Scientist: The target is a GK1464-like domain-containing protein from Bacillaceae.

Target sequence: MEYLSRNEILNELQTSLPEYIEKFDLDSIGIFEEHGEGDRYYLGYTVSKDEKTYHIHLPYTKSEEGSLTPLGNEWTVETDEPNNEDRRGFDSLESVFEQI

Starting nanobody sequence: EVQLVESGGGLVQPGGSLTLSCAASGFTISSYVMAWYRQAPGKKRELVAGINSEGNPAYMDSVKGRFTISRDNAKNSVYLQMNSLRAEDTAVYYCATFNVPGLMQYYSRDNVALWGQGTLVTVSS

Folding the sequences together gives this model.
């Protein structure tokens, strides 16, 4: 498992923003970042499309020194829909963008 | 008066290089994502590269490794260094900004707040 700084992960995520907005015809795309309970940490994208907002993220554990270790490679999608259920198990961002 | 003015376009042979410049007036660029777009004849205007307020660049795959975007907030200017130019890079290049200060956020071209007039780049043997 590689240890990565928060800034290294953010920089990697930022490099893809132009490609994703154009390729998947999004209205907007930015970075999603959220602290979870305990050592959990979530990074990914906030996108809008067709007047809906999605938070698309991967889980990490955060060390006491601030290093992040991926907990998996499956994306979770949160949406503003009334049911508020997270959708999990996406093995790629491409599969997420194809369903929104 | 708020405007973006591009310069540096011209005729260049394949494999050549050009540097485009974009000077902003009437506002300071330091808080904004700045971007370069291009439009080839018969095609829609497409994003080429962007740079956020912190100076972090991002590129479309078609130009990665060949183009470099940079900003100089003291000169209120943005640059696009274009190397290893190809015929498909022929286009009018536009400087642009989104109407969202200081964030790592991109908007569709329909939500660009301000466009320059464009500078023509022709790559031809």
């Amino acid at each position: 498992m590689e240890y990565l700084s928060r800034n290294e992960i953010l920089n990697e995520l930022q490099t893809s923003l132009p490609e994703y907005i154009e390729k998947f015809d999004l209205d907007s795309i930015g970075i999603f970042e959220e602290h979870g309970e305990g050592d959990r940490y979530y990074l990914g994208y906030t996108v809008s499309k067709d007047e809906k907002t999605y938070h698309i993220h991967l889980p990490y554990t955060k060390s006491e020194e601030g290093s992040l270790t991926p907990l998996g490679n499956e994306w979770t999608v949160e949406t503003d829909e009334p049911n508020n259920e997270d959708r999990r198990g996406f093995d790629s961002l491409e599969s997420v963008f194809e369903q929104i | 008066e708020v405007q973006l003015v591009e310069s540096g376009g011209g005729l260049v042979q394949p494999g050549g290089s050009l540097t485009l410049s974009c000077a902003a007036s009437g506002f300071t660029i330091s808080s904004y994502v700045m971007a370069w777009y291009r439009q080839a004849p018969g095609k829609k205007r497409e994003l080429v590269a962007g740079i956020n307020s912190e100076g972090n660049p991002a590129y479309m795959d078609s130009v990665k490794g060949r183009f470099t975007i940079s900003r100089d907030n003291a000169k209120n200017s943005v640059y696009l260094q274009m190397n290893s130019l190809r015929a498909e890079d022929t286009a009018v290049y536009y400087c642009a900004t989104f109407n969202v200060p200081g964030l790592m956020q991109y908007y569709s071209r329909d939500n660009v707040a301000l466009w320059g007039q464009g500078t023509l780049v022709t790559v031809s043997s």

All structures and effects on binding described here are computed, not measured.

Numbering sequentially along each chain, what do the binder edits N56Q in CDR2 and M104H in CDR3 do?

Colleague: Predicted affinity decreases, so the starting design remains the template, the best so far. Binder N56 grazes target N11 and Q14, while M104 rests against target I31. A more polar histidine may suit that isoleucine less well, but the mutant has no reliable pose, and either edit could be responsible.

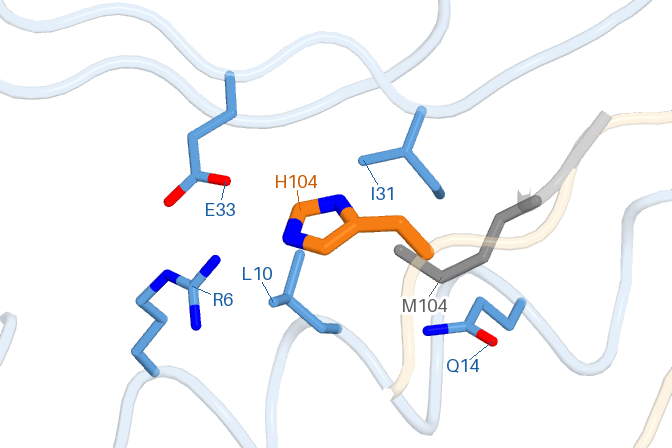
M104H near target L10, Q14 and I31, with the old side chain gray, the new one orange and target residues blue. Here and below, any dashes link polar atoms that lie close in one sampled model; the text counts only contacts that most of the models share.

Scientist: What about A58T in CDR2 with Q105M in CDR3?

Colleague: The calculation disfavors the pair. A58 sits against T15 and P18 on the target's helix, and Q105 brushes target I29 and G30. The new contacts are uncertain. A branched threonine might crowd the helix, though its effect cannot be separated from the methionine's.

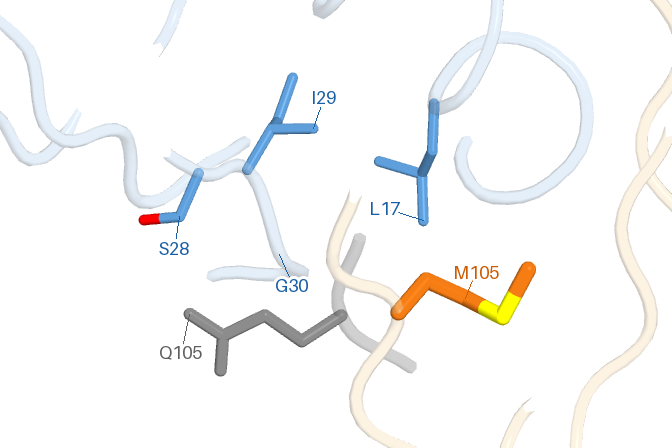
Q105M overlaid on the template's pose, near target S28, I29 and G30.

Scientist: And M104T with Y107L, both in CDR3?

Colleague: This mutant is predicted to bind worse. In the template, M104 meets target I31 and Y107 meets target S28. Both replacements are smaller and may cover less of that strand, although their placement is unresolved.

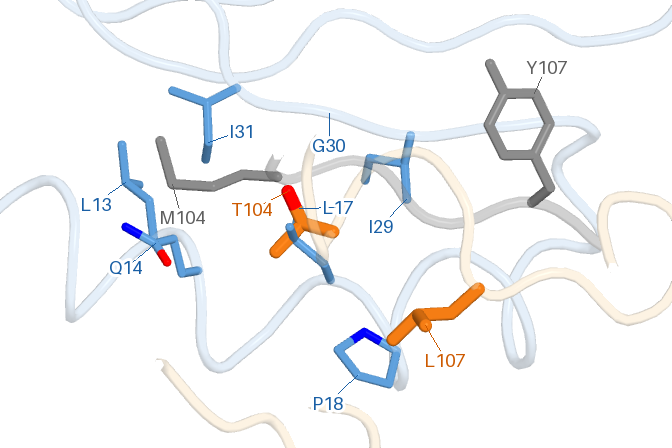
Y107L and M104T overlaid on the template's pose, near target L17, I29 and I31.

Scientist: How does Y59A in CDR2 fare alongside R109A in CDR3?

Colleague: Predicted affinity is lower. Y59 only skims target T15 and P18, and R109 hardly reaches target E22. Alanines remove an aromatic ring and a positive charge near an acidic residue, but such faint contacts explain little.

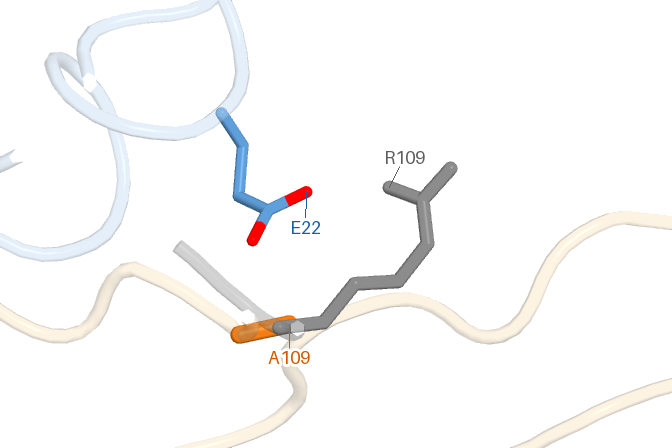
R109A overlaid on the template's pose, near target E22.

Scientist: What happens with Y106E alone, in CDR3?

Colleague: Predicted affinity decreases. Y106 lies against target L17 and P18 and shares a backbone hydrogen bond with target I29. Glutamate could in principle keep that bond, so the likelier problem is a charge replacing a ring on a nonpolar patch.

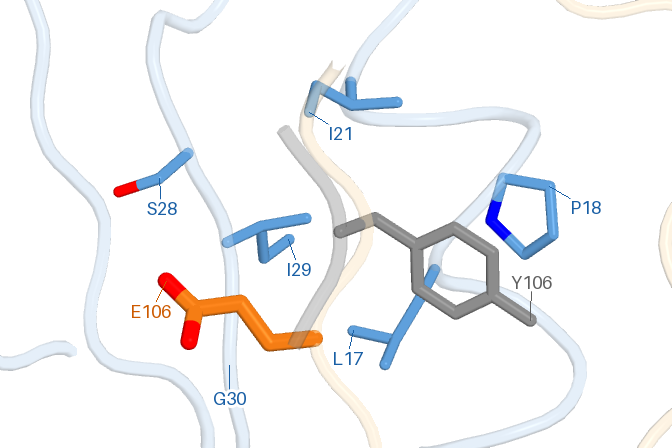
Y106E near target L17, P18 and I29.

Scientist: Suppose CDR3 carries M104V and Y107H.

Colleague: That is disfavored by the calculation. Valine has less reach than methionine toward target I31, and histidine offers target S28 a smaller ring than tyrosine. Poorer packing is plausible, but no dependable pose confirms it.

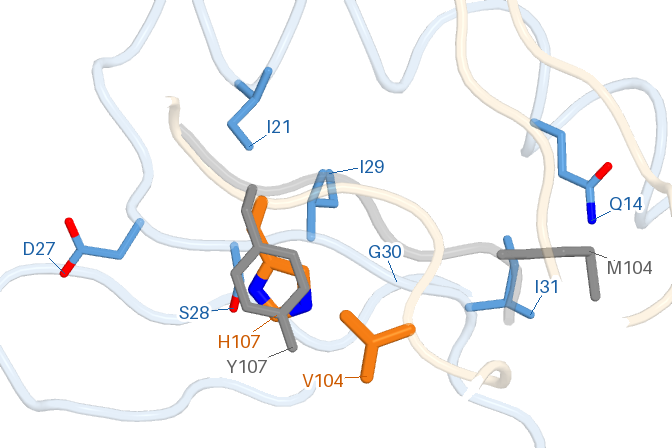
Y107H and M104V near target S28, I29 and I31.

Scientist: And M104S with Y107F at the same positions?

Colleague: The mutant is predicted to bind worse. Phenylalanine retains the ring that meets target S28, whereas serine gives up the nonpolar chain that meets target I31. Every replacement of M104 so far accompanies a decrease, which suggests methionine is useful, but each comes with a second edit.

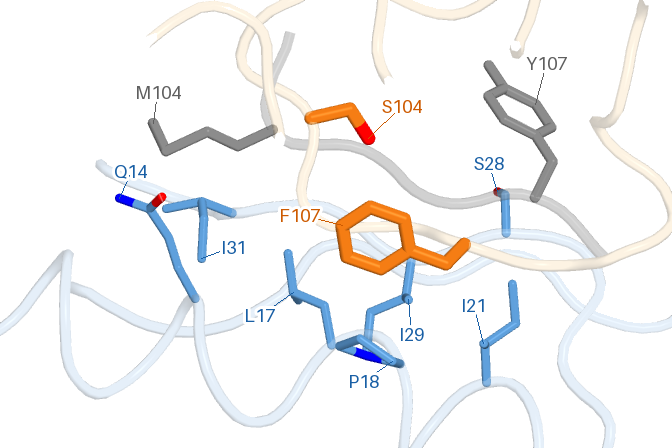
Y107F and M104S overlaid on the template's pose, near target S28, I29 and I31.

Scientist: What does N56F do in CDR2?

Colleague: Predicted affinity increases, and this mutant becomes the template. Where asparagine just reaches target N11 and Q14, phenylalanine lies against both and against T15. Its broad ring probably covers the helix better, since even polar side chains offer carbon surface for packing. Binder M104 also gains contact with target L10, and Q105 gains a backbone hydrogen bond to target Q14.

CDR3 sits differently in this model, too. Y107 takes over from Y106 at target L17, P18 and I29, Y106 meets target S28, and R109 pairs with the backbone of target D27.

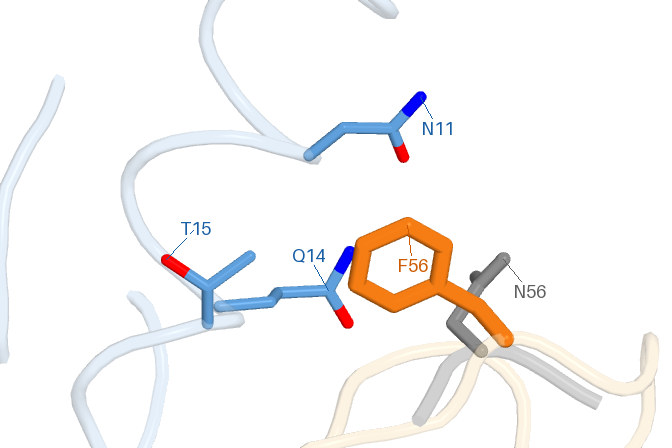
N56F near target N11, Q14 and T15.

Scientist: From that template, what about F56N in CDR2 with Y107F in CDR3?

Colleague: Predicted affinity is much lower. Restoring asparagine removes the ring covering target N11, Q14 and T15, presumably undoing its benefit. Binder Y107 also loses its hydroxyl near target L17 and P18, so both edits may contribute.

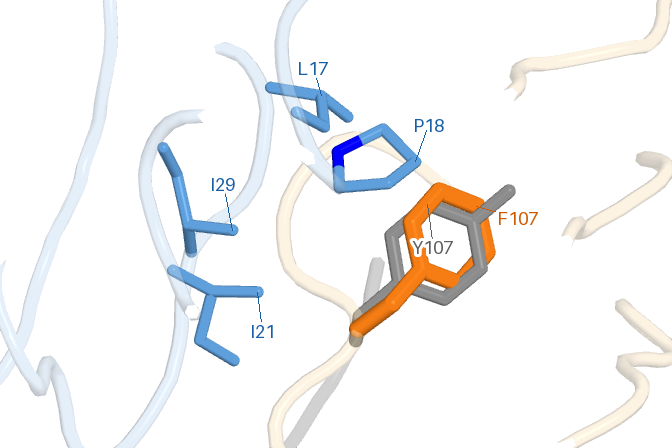
Y107F overlaid on the template's pose, near target L17, P18 and I29.

Scientist: How about S108Y in CDR3?

Colleague: The calculation strongly disfavors it. S108 hydrogen-bonds to the backbone of target D27 and nestles against target S28. Tyrosine carries its hydroxyl much farther out, on a bulky ring that probably cannot fit so close to the strand. The mutant's pose is uncertain.

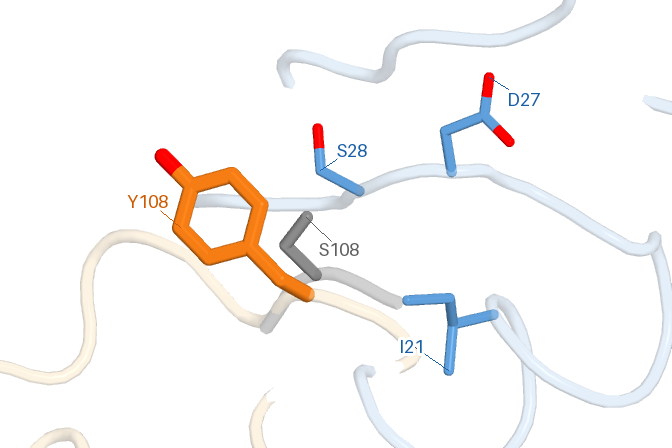
S108Y near target I21, D27 and S28.

Scientist: What is the effect of N52H in CDR2?

Colleague: Predicted affinity decreases. N52 makes only glancing contact with target Q14. The larger histidine could disturb the loop, but it cannot be placed reliably, and the contacts leave this result unexplained.

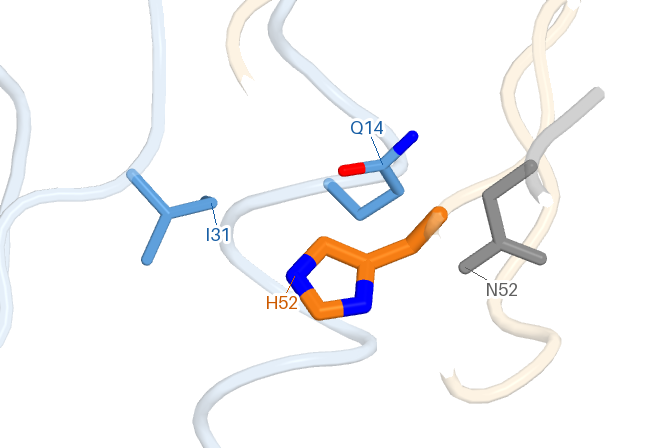
N52H near target Q14 and I31.

Scientist: And R109G together with D110G in CDR3?

Colleague: That mutant is predicted to bind far worse. R109 forms a salt bridge with target D25 and hydrogen-bonds to the backbone of target I21 and L26. Glycine has no side chain to do either, and two glycines may loosen the backbone pairing with target D27. Removing binder D110 might ease repulsion from D27, but any such relief appears outweighed.

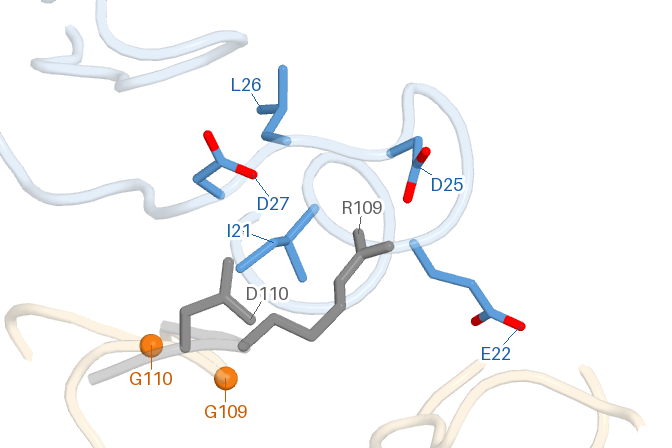
R109G and D110G near target I21, D25, L26 and D27.

Scientist: What comes of Q105H with Y106E, also in CDR3?

Colleague: Predicted affinity decreases sharply. Q105 holds target Q14 through packing and a backbone hydrogen bond, while Y106 leans on target S28. Histidine may fit less well, and glutamate adds negative charge near an already acidic stretch. Without a trustworthy pose, both remain guesses.

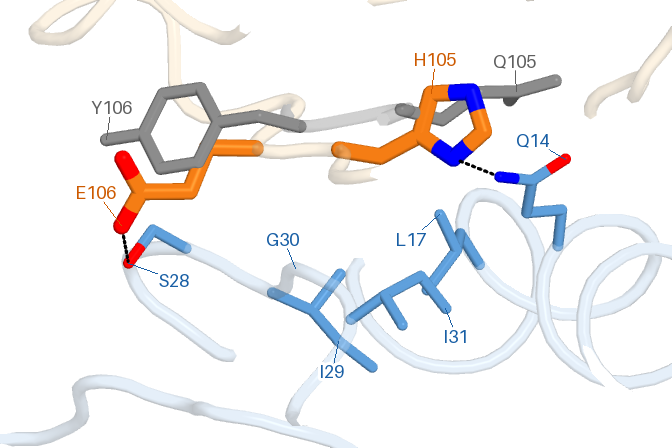
Q105H and Y106E near target Q14, L17 and S28.

Scientist: How does A58G in CDR2 fare?

Colleague: It is favored by the calculation and becomes the template, retaining F56. Alanine presses against target T15 and P18, whereas glycine only brushes those two and Q14. However, neighboring binder Y59 gains a hydrogen bond between its backbone and that of target T15. The edit may let the chain adjust to make this bond. Elsewhere, binder S108 loses its bond to target D27, and D110 no longer sits close to that like charge.

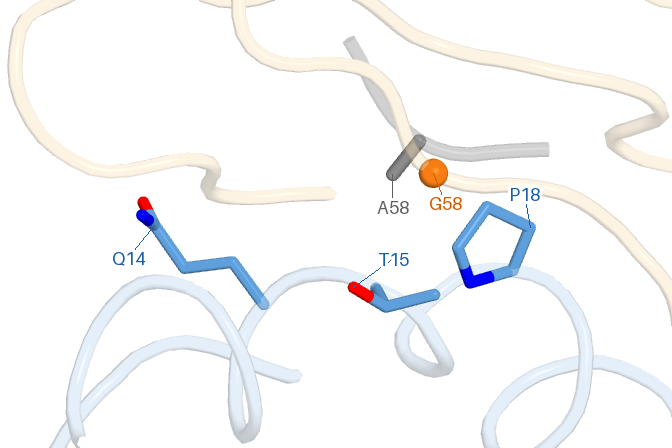
A58G near target Q14, T15 and P18.

Scientist: On this template, what does the CDR3 edit Y107F do by itself?

Colleague: Predicted affinity is far lower. Y107 contacts target L17 and P18 and pairs with the backbone of target I29. Phenylalanine should be capable of all that, so these contacts do not explain the loss. The result points to a role for the hydroxyl without identifying a partner.

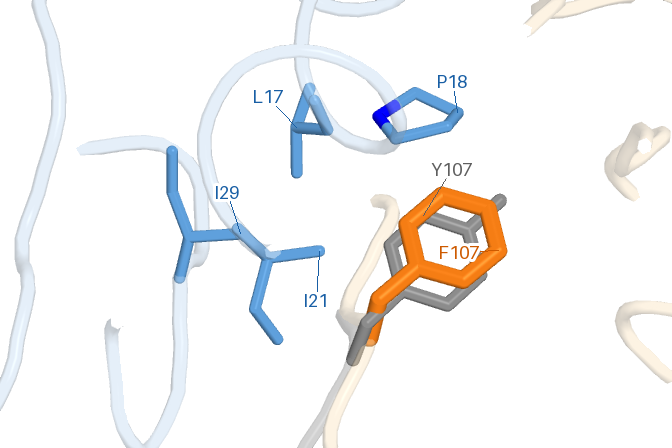
Y107F near target L17, P18, I21 and I29.

Scientist: What about G50P in CDR2?

Colleague: It is strongly disfavored by the calculation. G50 scarcely touches target P18, so there is little contact to lose. Proline restricts the backbone and removes its amide hydrogen, which may distort this part of the binder.

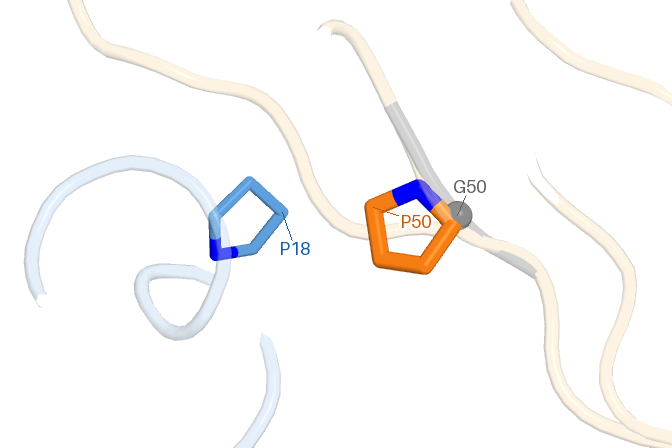
G50P overlaid on the template's pose, near target P18.

Scientist: And G50F at that position?

Colleague: This mutant is also predicted to bind much worse. Neither replacement gives a reliable pose, but together they suggest that there is little room beside target P18, or that the binder needs glycine's backbone freedom here.

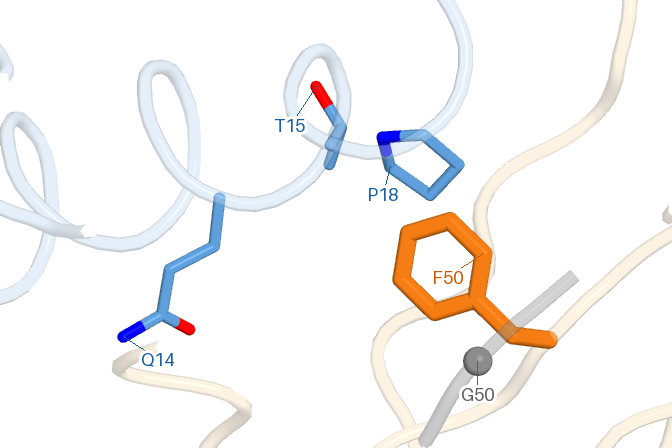
G50F near target Q14, T15 and P18.

Scientist: What happens with G58S in CDR2 and L103Q in CDR3?

Colleague: Predicted affinity increases greatly, and both edits join the template. Serine restores packing against target T15 and P18 while binder Y59 keeps its backbone bond to T15, so it may combine the advantages of alanine and glycine. L103 has no consistent target contact, and Q103 lightly touches target Q14, so a polar residue may suit that spot. Neither edit can take the credit alone. The gain comes even though binder D110 is again close to the like charge of target D27.

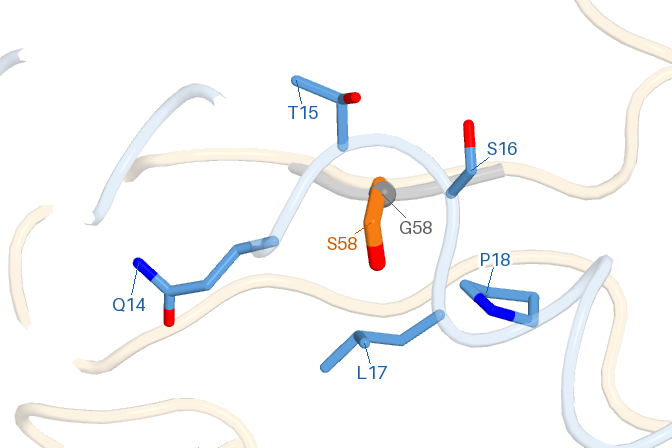
G58S near target Q14, T15 and P18.

Scientist: Which design is best overall?

Colleague: That one, with far higher predicted affinity than the start and a confidently modelled interface. It carries N56F, A58S and L103Q.

Its sequence is: EVQLVESGGGLVQPGGSLTLSCAASGFTISSYVMAWYRQAPGKKRELVAGINSEGFPSYMDSVKGRFTISRDNAKNSVYLQMNSLRAEDTAVYYCATFNVPGQMQYYSRDNVALWGQGTLVTVSS

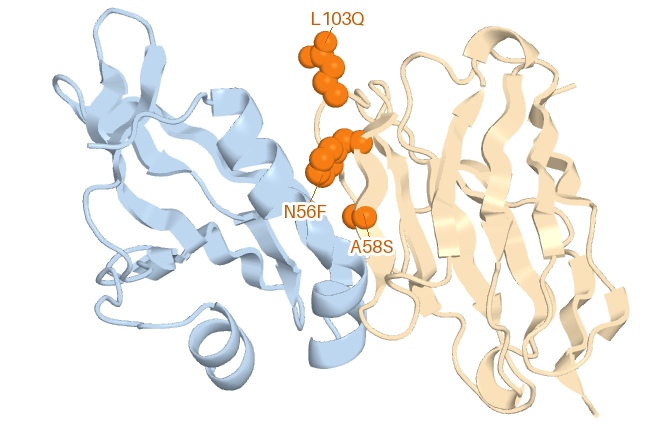
The whole final complex, with the target pale blue, the binder pale orange and the side chains changed by N56F, A58S and L103Q as orange spheres.

Scientist: So what does this target want from a binder?

Colleague: Along the target's helix, the predictions favor an aromatic ring at binder position 56, covering N11, Q14 and T15. They favor glycine at 50 and a small residue at 58, best of all serine in combination with Q103. The modelled framework contributes too, though no edit tests it: L47 and M60 meet target P18, and K44 forms a salt bridge with target D25.

In CDR3, they favor tyrosine specifically at 107, against target L17 and I29, and a small hydrogen-bonding residue at 108 beside target D27. Paired edits suggest, less firmly, keeping a long nonpolar chain at 104 for target L10 and I31, glutamine at 105 for target Q14, and arginine at 109 for the target's acidic E22 and D25.

The predictions argue against proline or phenylalanine at 50, histidine at 52, glutamate in place of the ring at 106, loss of the hydroxyl at 107, and a bulky ring at 108.